# Reading a Nanobody Interface on a CHCHD7-like Protein, One Substitution at a Time

The target is coiled-coil-helix-coiled-coil-helix domain-containing protein 7-like, from the abalone genus Haliotis. The chain used here may be only one domain of it. Everything below, structures and outcomes alike, is computed; no assay has tested any of these designs.

Target sequence: MASTNGRAINEEERQNKINRSTRQASSDKNPCMTEQQMSYKCLDDNGYDREKCSMCFQNYRNCREFWSRIMTDRKRKGILPVLPAVEDREKVRAEYSHILGW

The binder is a nanobody, a single antibody domain that usually grips its target with three loops: CDR1, CDR2 and CDR3. Its residues are numbered sequentially along the chain.

Starting binder sequence: QVQLVESGGGLVQSGDSLRLSCTASGRTSSIIQNGWYRQAPGKRRELVADITRGGRTRYADSVKGRFTISRDNTKDTVYLQMNSLKPEDTAVYYCNALDRSNMMEYWGKGTQVTVSS

Predicted starting complex, target first:
Amino acid sequence: MASTNGRAINEEERQNKINRSTRQASSDKNPCMTEQQMSYKCLDDNGYDREKCSMCFQNYRNCREFWSRIMTDRKRKGILPVLPAVEDREKVRAEYSHILGW
Amino acid sequence: QVQLVESGGGLVQSGDSLRLSCTASGRTSSIIQNGWYRQAPGKRRELVADITRGGRTRYADSVKGRFTISRDNTKDTVYLQMNSLKPEDTAVYYCNALDRSNMMEYWGKGTQVTVSS
């Protein structure tokens, strides 16, 4: 019985697919997921000492404000989906960063 | 989105006890930490105690052993039991809350505690 490489490859591939699917589902609803998780990690790492985490909190709020403005503009223009799909977000971010920088 | 109202402040004598209450209203389901801070005239606002949603507490060294923070999740109310009060505890006491949904801190208007000798 010498198929352990095939079984190991299949199990690793199956686990990677599960991990991608889980991460993607979480990201679909929250374009600031990374920033949110960084804020929670900072709190956990520092015993919920908020003063040590103010930069993380501001980063998260900035991210939320940025995407809130984008979603408001898209809703006003009738563009769907109002929150861009994950695969479109880098392009939309670049476009709105240029415009909002005005 | 969250409003906080303190109550229970007042004038007491050294050695007395006092219990402050802070009731939250609005979108309270995302609150993950509550705290009590105080500010005496001419001094910076300082942390007195805080409590996480899971019940972990922290206390300033100056109040440890005398003050107890607690939370009643069913009433969205946080308490500060202050025992063995000293004139040095005289300050305006503020409650606050950290909301995980937006990482915003919300503050009450404060309640005066005055401890006479």

The modelled site is mostly helical. Target residues Gln36, Ser39, Tyr40, Leu43, Arg50, Phe57, Tyr60, Arg61 and Arg64 lie in helices, while Gly47, Tyr48 and Asp49 form a loop. The site therefore mixes greasy and aromatic surface with several positive charges and one negative charge, Asp49.

In the starting model, the binder's CDR3 covers most of the helical surface. Leu98 and Met103 rest on its nonpolar parts, and Glu105 forms a salt bridge with target Arg50. CDR1 and CDR2 reach the loop, where Gln33 and Thr52 meet Tyr48 and Arg58 meets Asp49.

Each mutant below is compared with the template, the best design so far. A mutant predicted to be better becomes the new template.

## Leu98 to Gln

Leu98 sits in CDR3. Does the substitution Leu98 to Gln reduce the binder's predicted affinity for the target?

Result: Yes, it is predicted to reduce it, by a large margin. The template stays.

In the template, Leu98 nestles against target Leu43, Arg50 and Phe57. The mutant has no reliably modelled pose, so its own contacts cannot be read. A likely reason is polarity: Gln puts a polar amide where a nonpolar side chain had nonpolar neighbours.

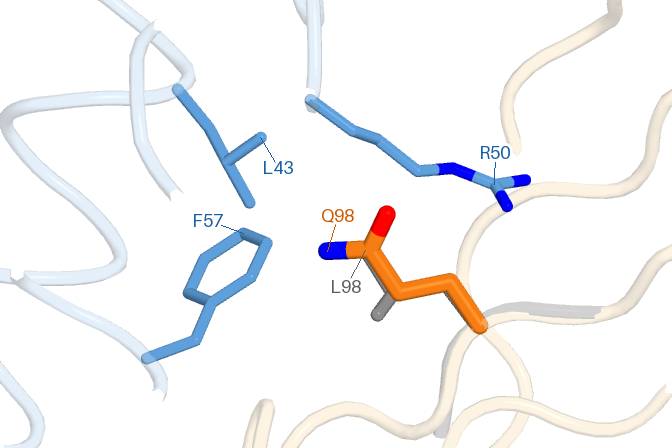
Close-up of Leu98 to Gln, with the mutant laid onto the earlier design's pose; the old side chain is gray, the new one orange, and target residues Leu43, Arg50 and Phe57 blue. Dashes in these pictures mark polar contacts in a single prediction; the text counts only contacts that most of the models share.

## Ile32 to Leu

Ile32 is in CDR1. State whether Ile32 to Leu is favourable or unfavourable for predicted binding.

Result: Neither; it looks about neutral in the prediction. The template is kept.

Ile32 makes only marginal contact with target Leu43 and Tyr48, whereas Leu32 rests against Tyr40. The two side chains are equally nonpolar and the same size, differing only in branching, which probably explains why so little changes.

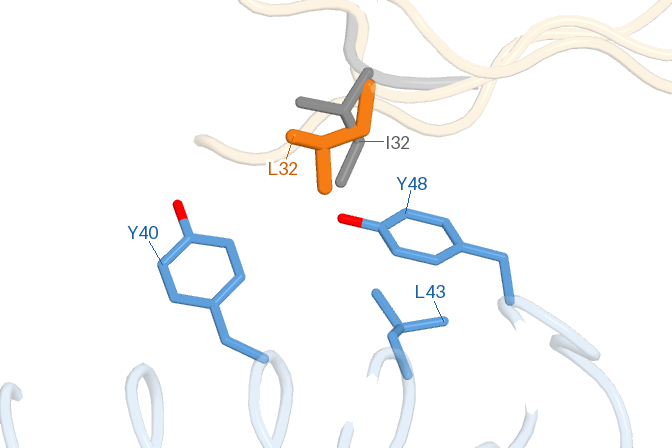
Close-up of Ile32 to Leu, with target residues Tyr40, Leu43 and Tyr48.

## Asn34 to Gln

Asn34 is also in CDR1. Predict the consequence of Asn34 to Gln for target engagement.

Result: Probably weaker engagement. The template does not change.

Both Asn34 and Gln34 only graze target Arg50, so the listed contacts do not explain the loss. Gln carries the same amide as Asn on a longer side chain. The extra length may fit poorly here, but that is only an inference.

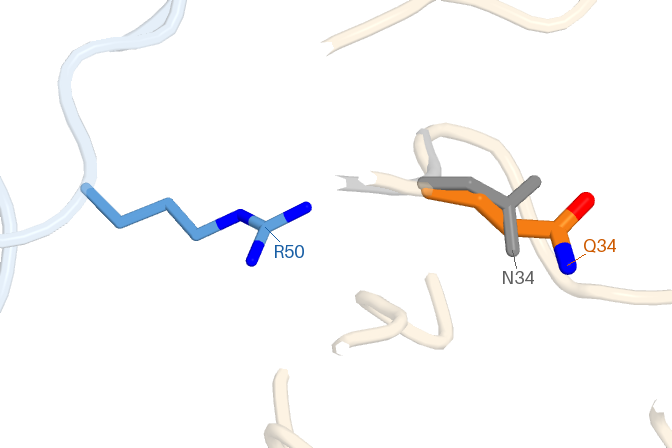
Close-up of Asn34 to Gln, with the old binder laid onto the new pose and target residue Arg50 shown.

## Asn96 to Lys with Arg100 to Gly

Both positions are in CDR3. I need a binder predicted to be at least as good as the template. Does the mutant with Asn96 to Lys and Arg100 to Gly clear that bar?

Result: No, it is predicted to fall far short. The template stands.

In the template, Asn96 hydrogen-bonds to target Arg50, and Arg100 both hydrogen-bonds to and lies against Tyr40. The mutant's placement is too uncertain to show what replaces these contacts. Lys96 would bring a positive charge towards a positive Arg50, and Gly100 has no side chain to reach Tyr40. Either could plausibly hurt, and the pair cannot be separated.

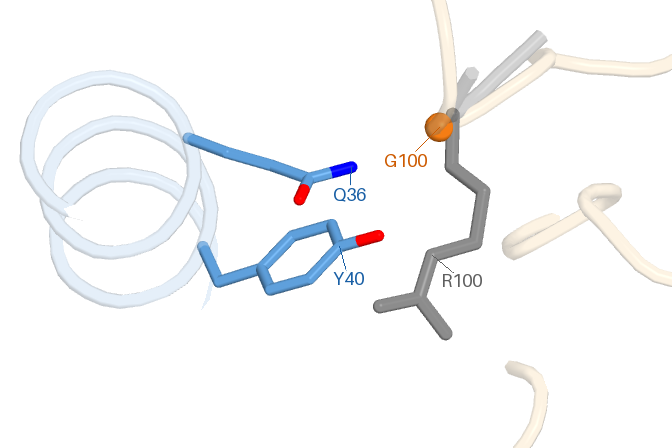
Close-up of Arg100 to Gly, with target residues Gln36 and Tyr40.

## Asn102 to Leu

Asn102 is near the tip of CDR3. Does Asn102 to Leu leave predicted binding intact?

Result: Yes, and it is predicted to improve it. This mutant becomes the template.

Asn102 merely skims target Tyr60, Arg61 and Arg64. Leu102 settles against Arg61 and Arg64, and its backbone gains a hydrogen bond to Arg61. The larger nonpolar side chain probably makes better use of the long carbon portions of those arginines.

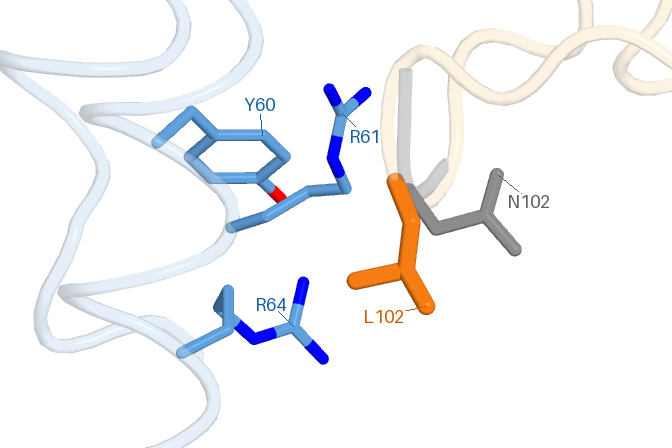
Close-up of Asn102 to Leu, with target residues Tyr60, Arg61 and Arg64.

## Arg58 to Ile with Ser101 to Thr

Arg58 is in CDR2 and Ser101 in CDR3. Does this pair of substitutions leave predicted binding unchanged?

Result: No, predicted binding goes down. The template is retained.

Arg58 touches target Asp49 and forms a salt bridge with it. Ile58 leans on Tyr48 instead, while Thr101 keeps the backbone hydrogen bonds to Tyr60 and Arg64. Elsewhere, the binder's Asp50 gains a salt bridge with target Arg50 and the binder's Arg56 meets Tyr48, but Gln33 loses its hydrogen bond to Arg50. The lost charge pairing with Asp49 is a plausible cause, though two substitutions were made.

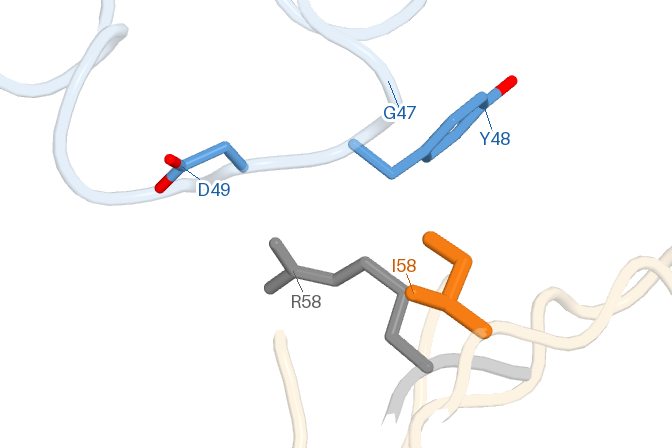
Close-up of Arg58 to Ile, with target residues Gly47, Tyr48 and Asp49.

## Arg58 to Leu with Met104 to Trp

Arg58 is in CDR2, Met104 in CDR3. Does this double substitution reduce the binder's predicted affinity?

Result: Yes, it is predicted to reduce it sharply. The template remains.

Leu58 still touches Asp49 but cannot form the salt bridge. Met104 lies against target Arg61, and Trp104 finds no lasting partner. Neighbours suffer as well: Leu102 loses its packing on Arg61, Met103 its contact with Tyr40, and Gln33 its hydrogen bond to Arg50. A new salt bridge from the binder's Asp50 to target Arg50 does not make up for this. The bulk of Trp may disturb the loop, but the pair hides each share.

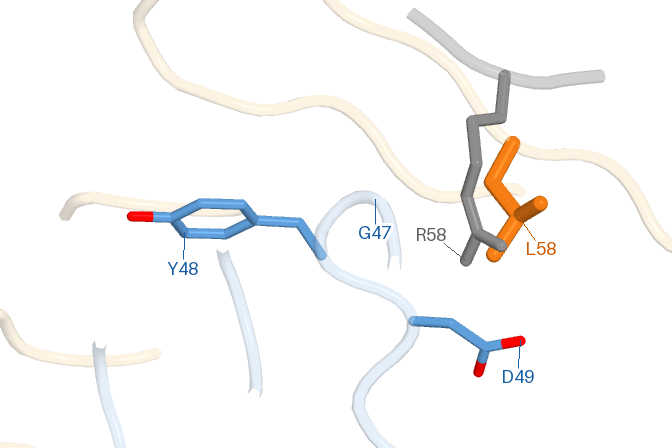
Close-up of Arg58 to Leu, with target residues Gly47, Tyr48 and Asp49.

## Ser101 to Ile

Here Ser101, in CDR3, changes alone. State whether Ser101 to Ile is favourable or unfavourable for predicted binding.

Result: Neither; the prediction is roughly neutral. The template carries on.

Position 101 meets target Tyr60 and Arg64 through backbone hydrogen bonds, and these survive in the mutant. That probably explains the tolerance: the side chain is not what makes the contact. Two smaller shifts accompany it, a backbone hydrogen bond gained from Gln33 to Arg50 and a contact lost between Arg100 and Tyr40.

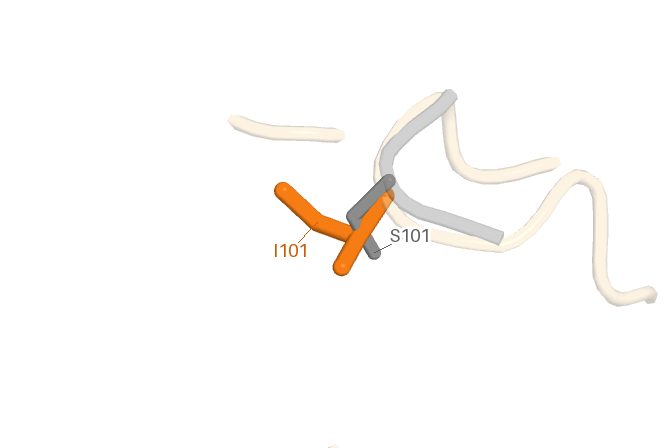
Close-up of Ser101 to Ile; no target residue is close enough to be drawn.

## Arg58 to Thr

Arg58, in CDR2, is now changed on its own. Predict the consequence of Arg58 to Thr for target engagement.

Result: Probably weaker engagement. The template holds.

Thr58 has no steady contact with the target, so both the packing on Asp49 and the salt bridge disappear. Leu102 also loses its packing on Arg61, while Gln33 gains a backbone hydrogen bond to Arg50. Thr is short and uncharged, so it cannot replace Arg as a partner for the negative Asp49.

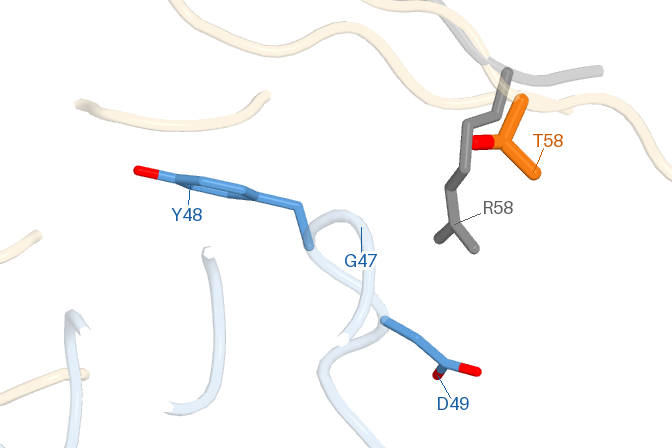
Close-up of Arg58 to Thr, with target residues Gly47, Tyr48 and Asp49.

## Ile32 to Leu, on the Leu102 template

This CDR1 substitution returns, now on a template carrying Leu102. I need a binder predicted to be at least as good as that template. Does the Ile32 to Leu mutant clear the bar?

Result: Yes, it is predicted to match it, more or less. With no clear gain, the template is unchanged.

Ile32 lightly touches target Tyr40, Leu43 and Tyr48; Leu32 sits more firmly on Tyr40. Gln33 adds a backbone hydrogen bond to Arg50. As before, one nonpolar side chain replaces another of equal size, which fits the small effect.

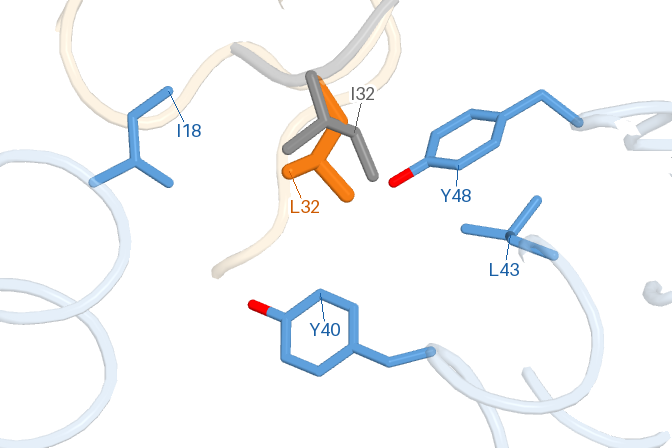
Close-up of Ile32 to Leu, with the old binder laid onto the new pose and target residues Ile18, Tyr40, Leu43 and Tyr48 shown.

## Thr52 to Ser with Arg56 to Ile

Both residues belong to CDR2. Does this pair of substitutions leave predicted binding intact?

Result: Yes, and it is predicted to improve it. The mutant becomes the template.

Ser52 keeps the contact that Thr52 has with target Tyr48. Arg56 has no steady contact, but Ile56 lies against Tyr48. A nonpolar side chain beside an aromatic ring is a sensible source of the gain, though the two substitutions were not tested apart.

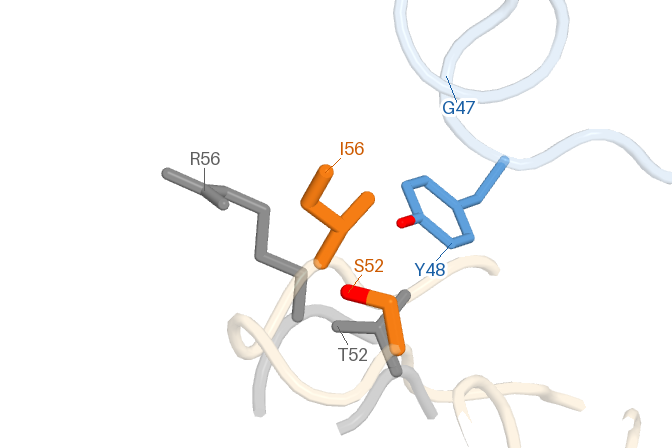
Close-up of Thr52 to Ser and Arg56 to Ile, with target residues Gly47 and Tyr48.

## Asp50 to Met with Met103 to Tyr

The binder's Asp50 is in CDR2 and Met103 in CDR3. Does this pair leave predicted binding unchanged?

Result: No, predicted binding goes down, and by a lot. The template survives.

Asp50 barely meets target Tyr48. Met103 does far more, resting on Ser39, Tyr40 and Phe57 while its backbone hydrogen-bonds to Arg61. The mutant's pose is not trustworthy enough to show what becomes of these contacts. Losing a negative charge at position 50 and adding a polar hydroxyl at 103 are both possible causes, and nothing here chooses between them.

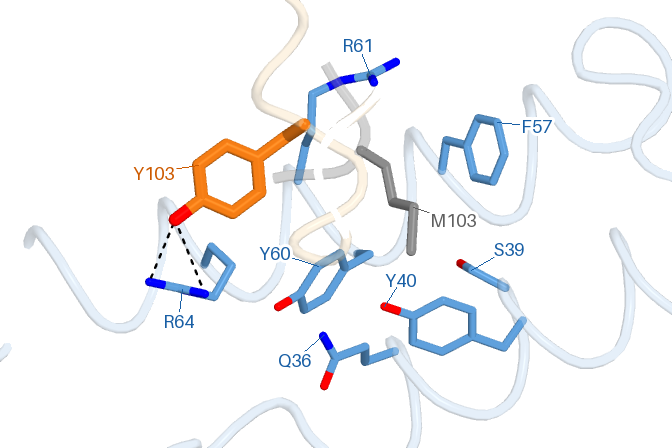
Close-up of Met103 to Tyr, with target residues Gln36, Ser39, Tyr40, Phe57, Tyr60, Arg61 and Arg64.

## Gln33 to Met with Ser52 to Trp

Gln33 is in CDR1 and Ser52 in CDR2. Does this double substitution reduce the binder's predicted affinity?

Result: Yes, a large reduction is predicted. The template stays in place.

Gln33 hydrogen-bonds to the backbone of target Tyr48 and to Arg50. Met33 only packs on Arg50, since its side chain is a poor hydrogen-bonder. Trp52 touches more than Ser52 did, reaching Leu43, Tyr48 and Arg50, and the binder's Tyr37 also engages Arg50. Yet Arg58 loses Asp49 entirely, and Ile32 loses Tyr40. More contact at one position does not guarantee a better interface, although the blame cannot be divided.

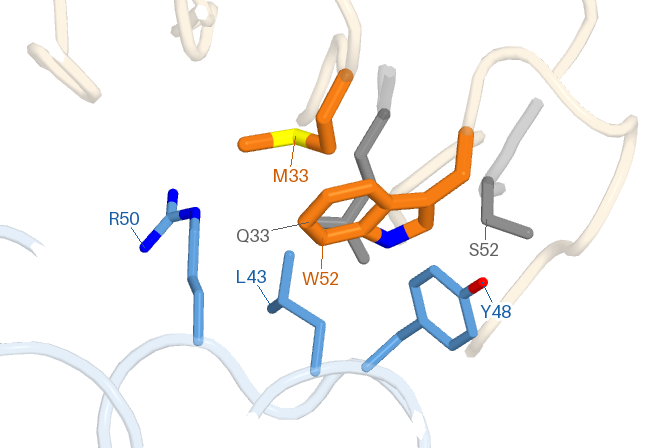
Close-up of Ser52 to Trp and Gln33 to Met, with target residues Leu43, Tyr48 and Arg50.

## Leu102 to Ile with Glu105 to Tyr

Both positions are in CDR3. State whether this pair is favourable or unfavourable for predicted binding.

Result: Unfavourable, strongly so in the prediction. The template is not replaced.

Leu102 packs on target Arg64 and hydrogen-bonds to Arg61 through its backbone, while Glu105 forms a salt bridge with Arg50. No dependable pose emerges for the mutant. Tyr105 lacks the negative charge that pairs with Arg50, which is a reasonable suspect, but Ile102 changes at the same time.

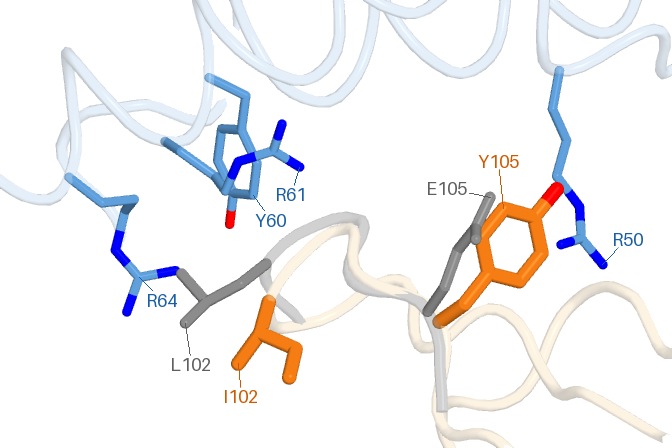
Close-up of Leu102 to Ile and Glu105 to Tyr, with the mutant laid onto the earlier design's pose and target residues Arg50, Tyr60, Arg61 and Arg64 shown.

## Ala97 to Tyr with Leu102 to Phe

Again both residues are in CDR3. Predict the consequence of this pair for target engagement.

Result: Probably little or no change in engagement. The template continues.

Tyr97 grazes target Arg50 just as Ala97 does. Phe102 preserves both the packing on Arg64 and the backbone hydrogen bond to Arg61. Glu105 gains packing on Arg50, while Arg100 loses Tyr40. With the main contacts of both positions preserved, a near-neutral result is unsurprising.

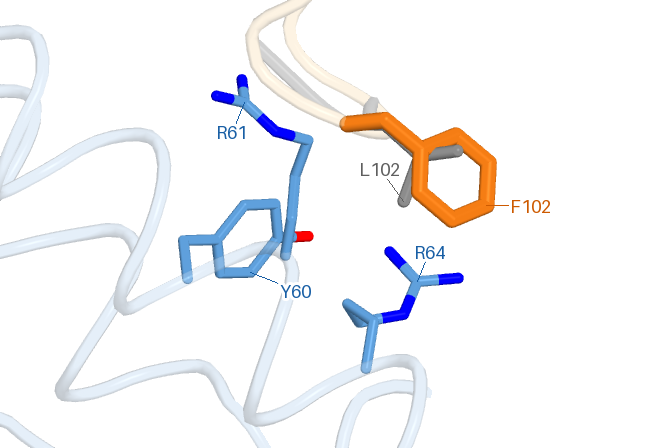
Close-up of Leu102 to Phe, with target residues Tyr60, Arg61 and Arg64.

## Met103 to Phe with Met104 to Asp

These neighbours sit late in CDR3. I need a binder predicted to be at least as good as the template. Does this mutant clear that bar?

Result: Yes, and it is predicted to surpass it. It becomes the template.

Phe103 keeps Met103's contacts with target Ser39, Tyr40 and Phe57, adds Gln36 and Tyr60, and retains the backbone hydrogen bond to Arg61. Asp104 exchanges Met104's packing on Arg61 for a salt bridge. An aromatic side chain among aromatic residues and a negative charge beside a positive one both make chemical sense, but their contributions are not separated.

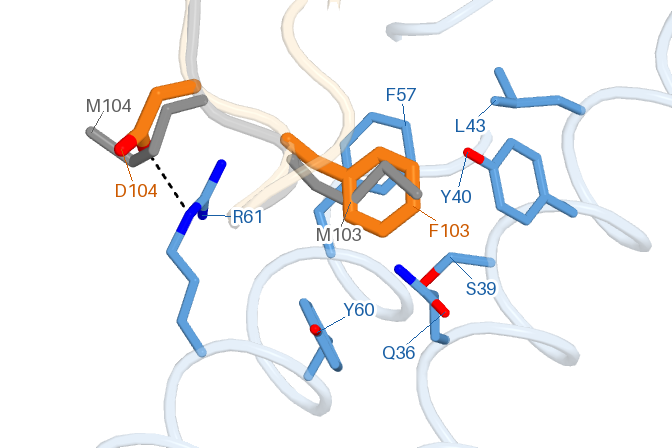
Close-up of Met103 to Phe and Met104 to Asp, with target residues Gln36, Ser39, Tyr40, Leu43, Phe57, Tyr60 and Arg61.

## Ser30 to Asp

Ser30 is in CDR1. Does Ser30 to Asp leave predicted binding intact?

Result: Yes, essentially untouched in the prediction. The template is not updated.

Neither Ser30 nor Asp30 holds a steady contact with the target, so a small effect is expected even though a charge is added. Arg58 loses its packing on Tyr48 and Arg100 its packing on Tyr40, with no clear cost.

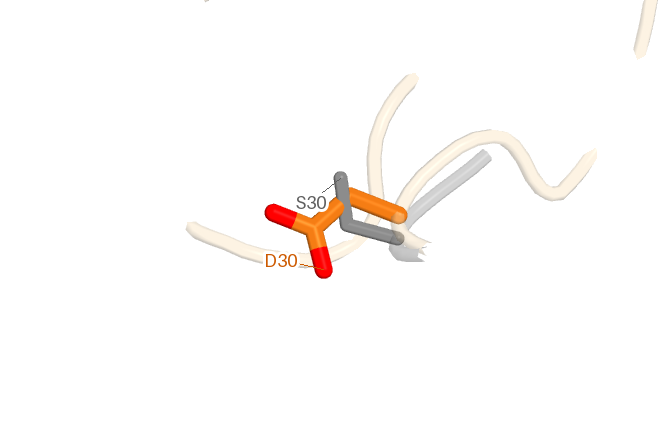
Close-up of Ser30 to Asp; no target residue is close enough to be drawn.

## The final design

The best design overall is the mutant that introduces Phe103 and Asp104. It also carries Leu102, Ser52 and Ile56 from earlier templates, and is predicted to be far better than the starting binder.

Final binder sequence: QVQLVESGGGLVQSGDSLRLSCTASGRTSSIIQNGWYRQAPGKRRELVADISRGGITRYADSVKGRFTISRDNTKDTVYLQMNSLKPEDTAVYYCNALDRSLFDEYWGKGTQVTVSS

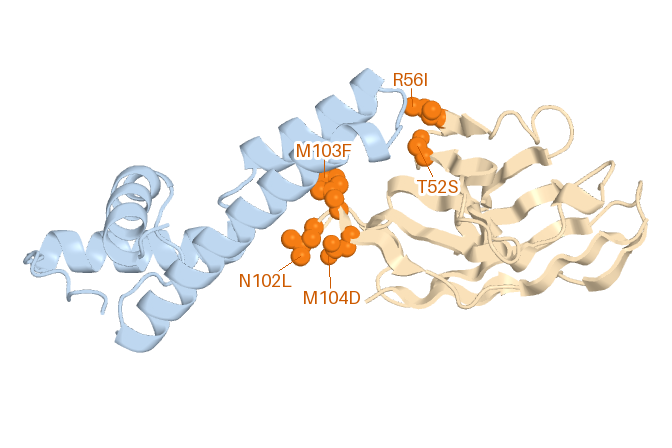
The whole final complex, with the target in pale blue, the binder in pale orange, and the side chains that differ from the start as orange spheres.

## What this target wants from a binder

The predictions favor a CDR3 that combines nonpolar and negatively charged side chains. Position 98 should be nonpolar: Gln alone is very costly there. Position 102 favors Leu over Asn; Phe seems tolerated alongside Tyr97, while Ile remains unresolved. At 103 and 104, Phe and Asp work well together, matching the target's aromatic patch and Arg61. Tyr103 and Trp104 appear only in failing pairs, so they call for caution rather than a ban.

Target Arg50 is met by Gln33, Asn96 and Glu105. Polar or negative side chains suit it, and a positive one nearby is a risk, though each of these positions was changed only as part of a pair.

At the target's loop, keep Arg58 for Asp49. All three replacements are predicted to hurt, including Thr on its own. Ile56 with a small Ser52 suits Tyr48, while Trp52 fails in company with Met33.

Some positions leave more freedom. Ile and Leu are interchangeable at 32, Ser101 accepts Ile because its contacts run through the backbone, and Ser30 accepts Asp. Asn34 is best left alone: Gln is predicted to weaken binding there, for reasons the contacts do not reveal.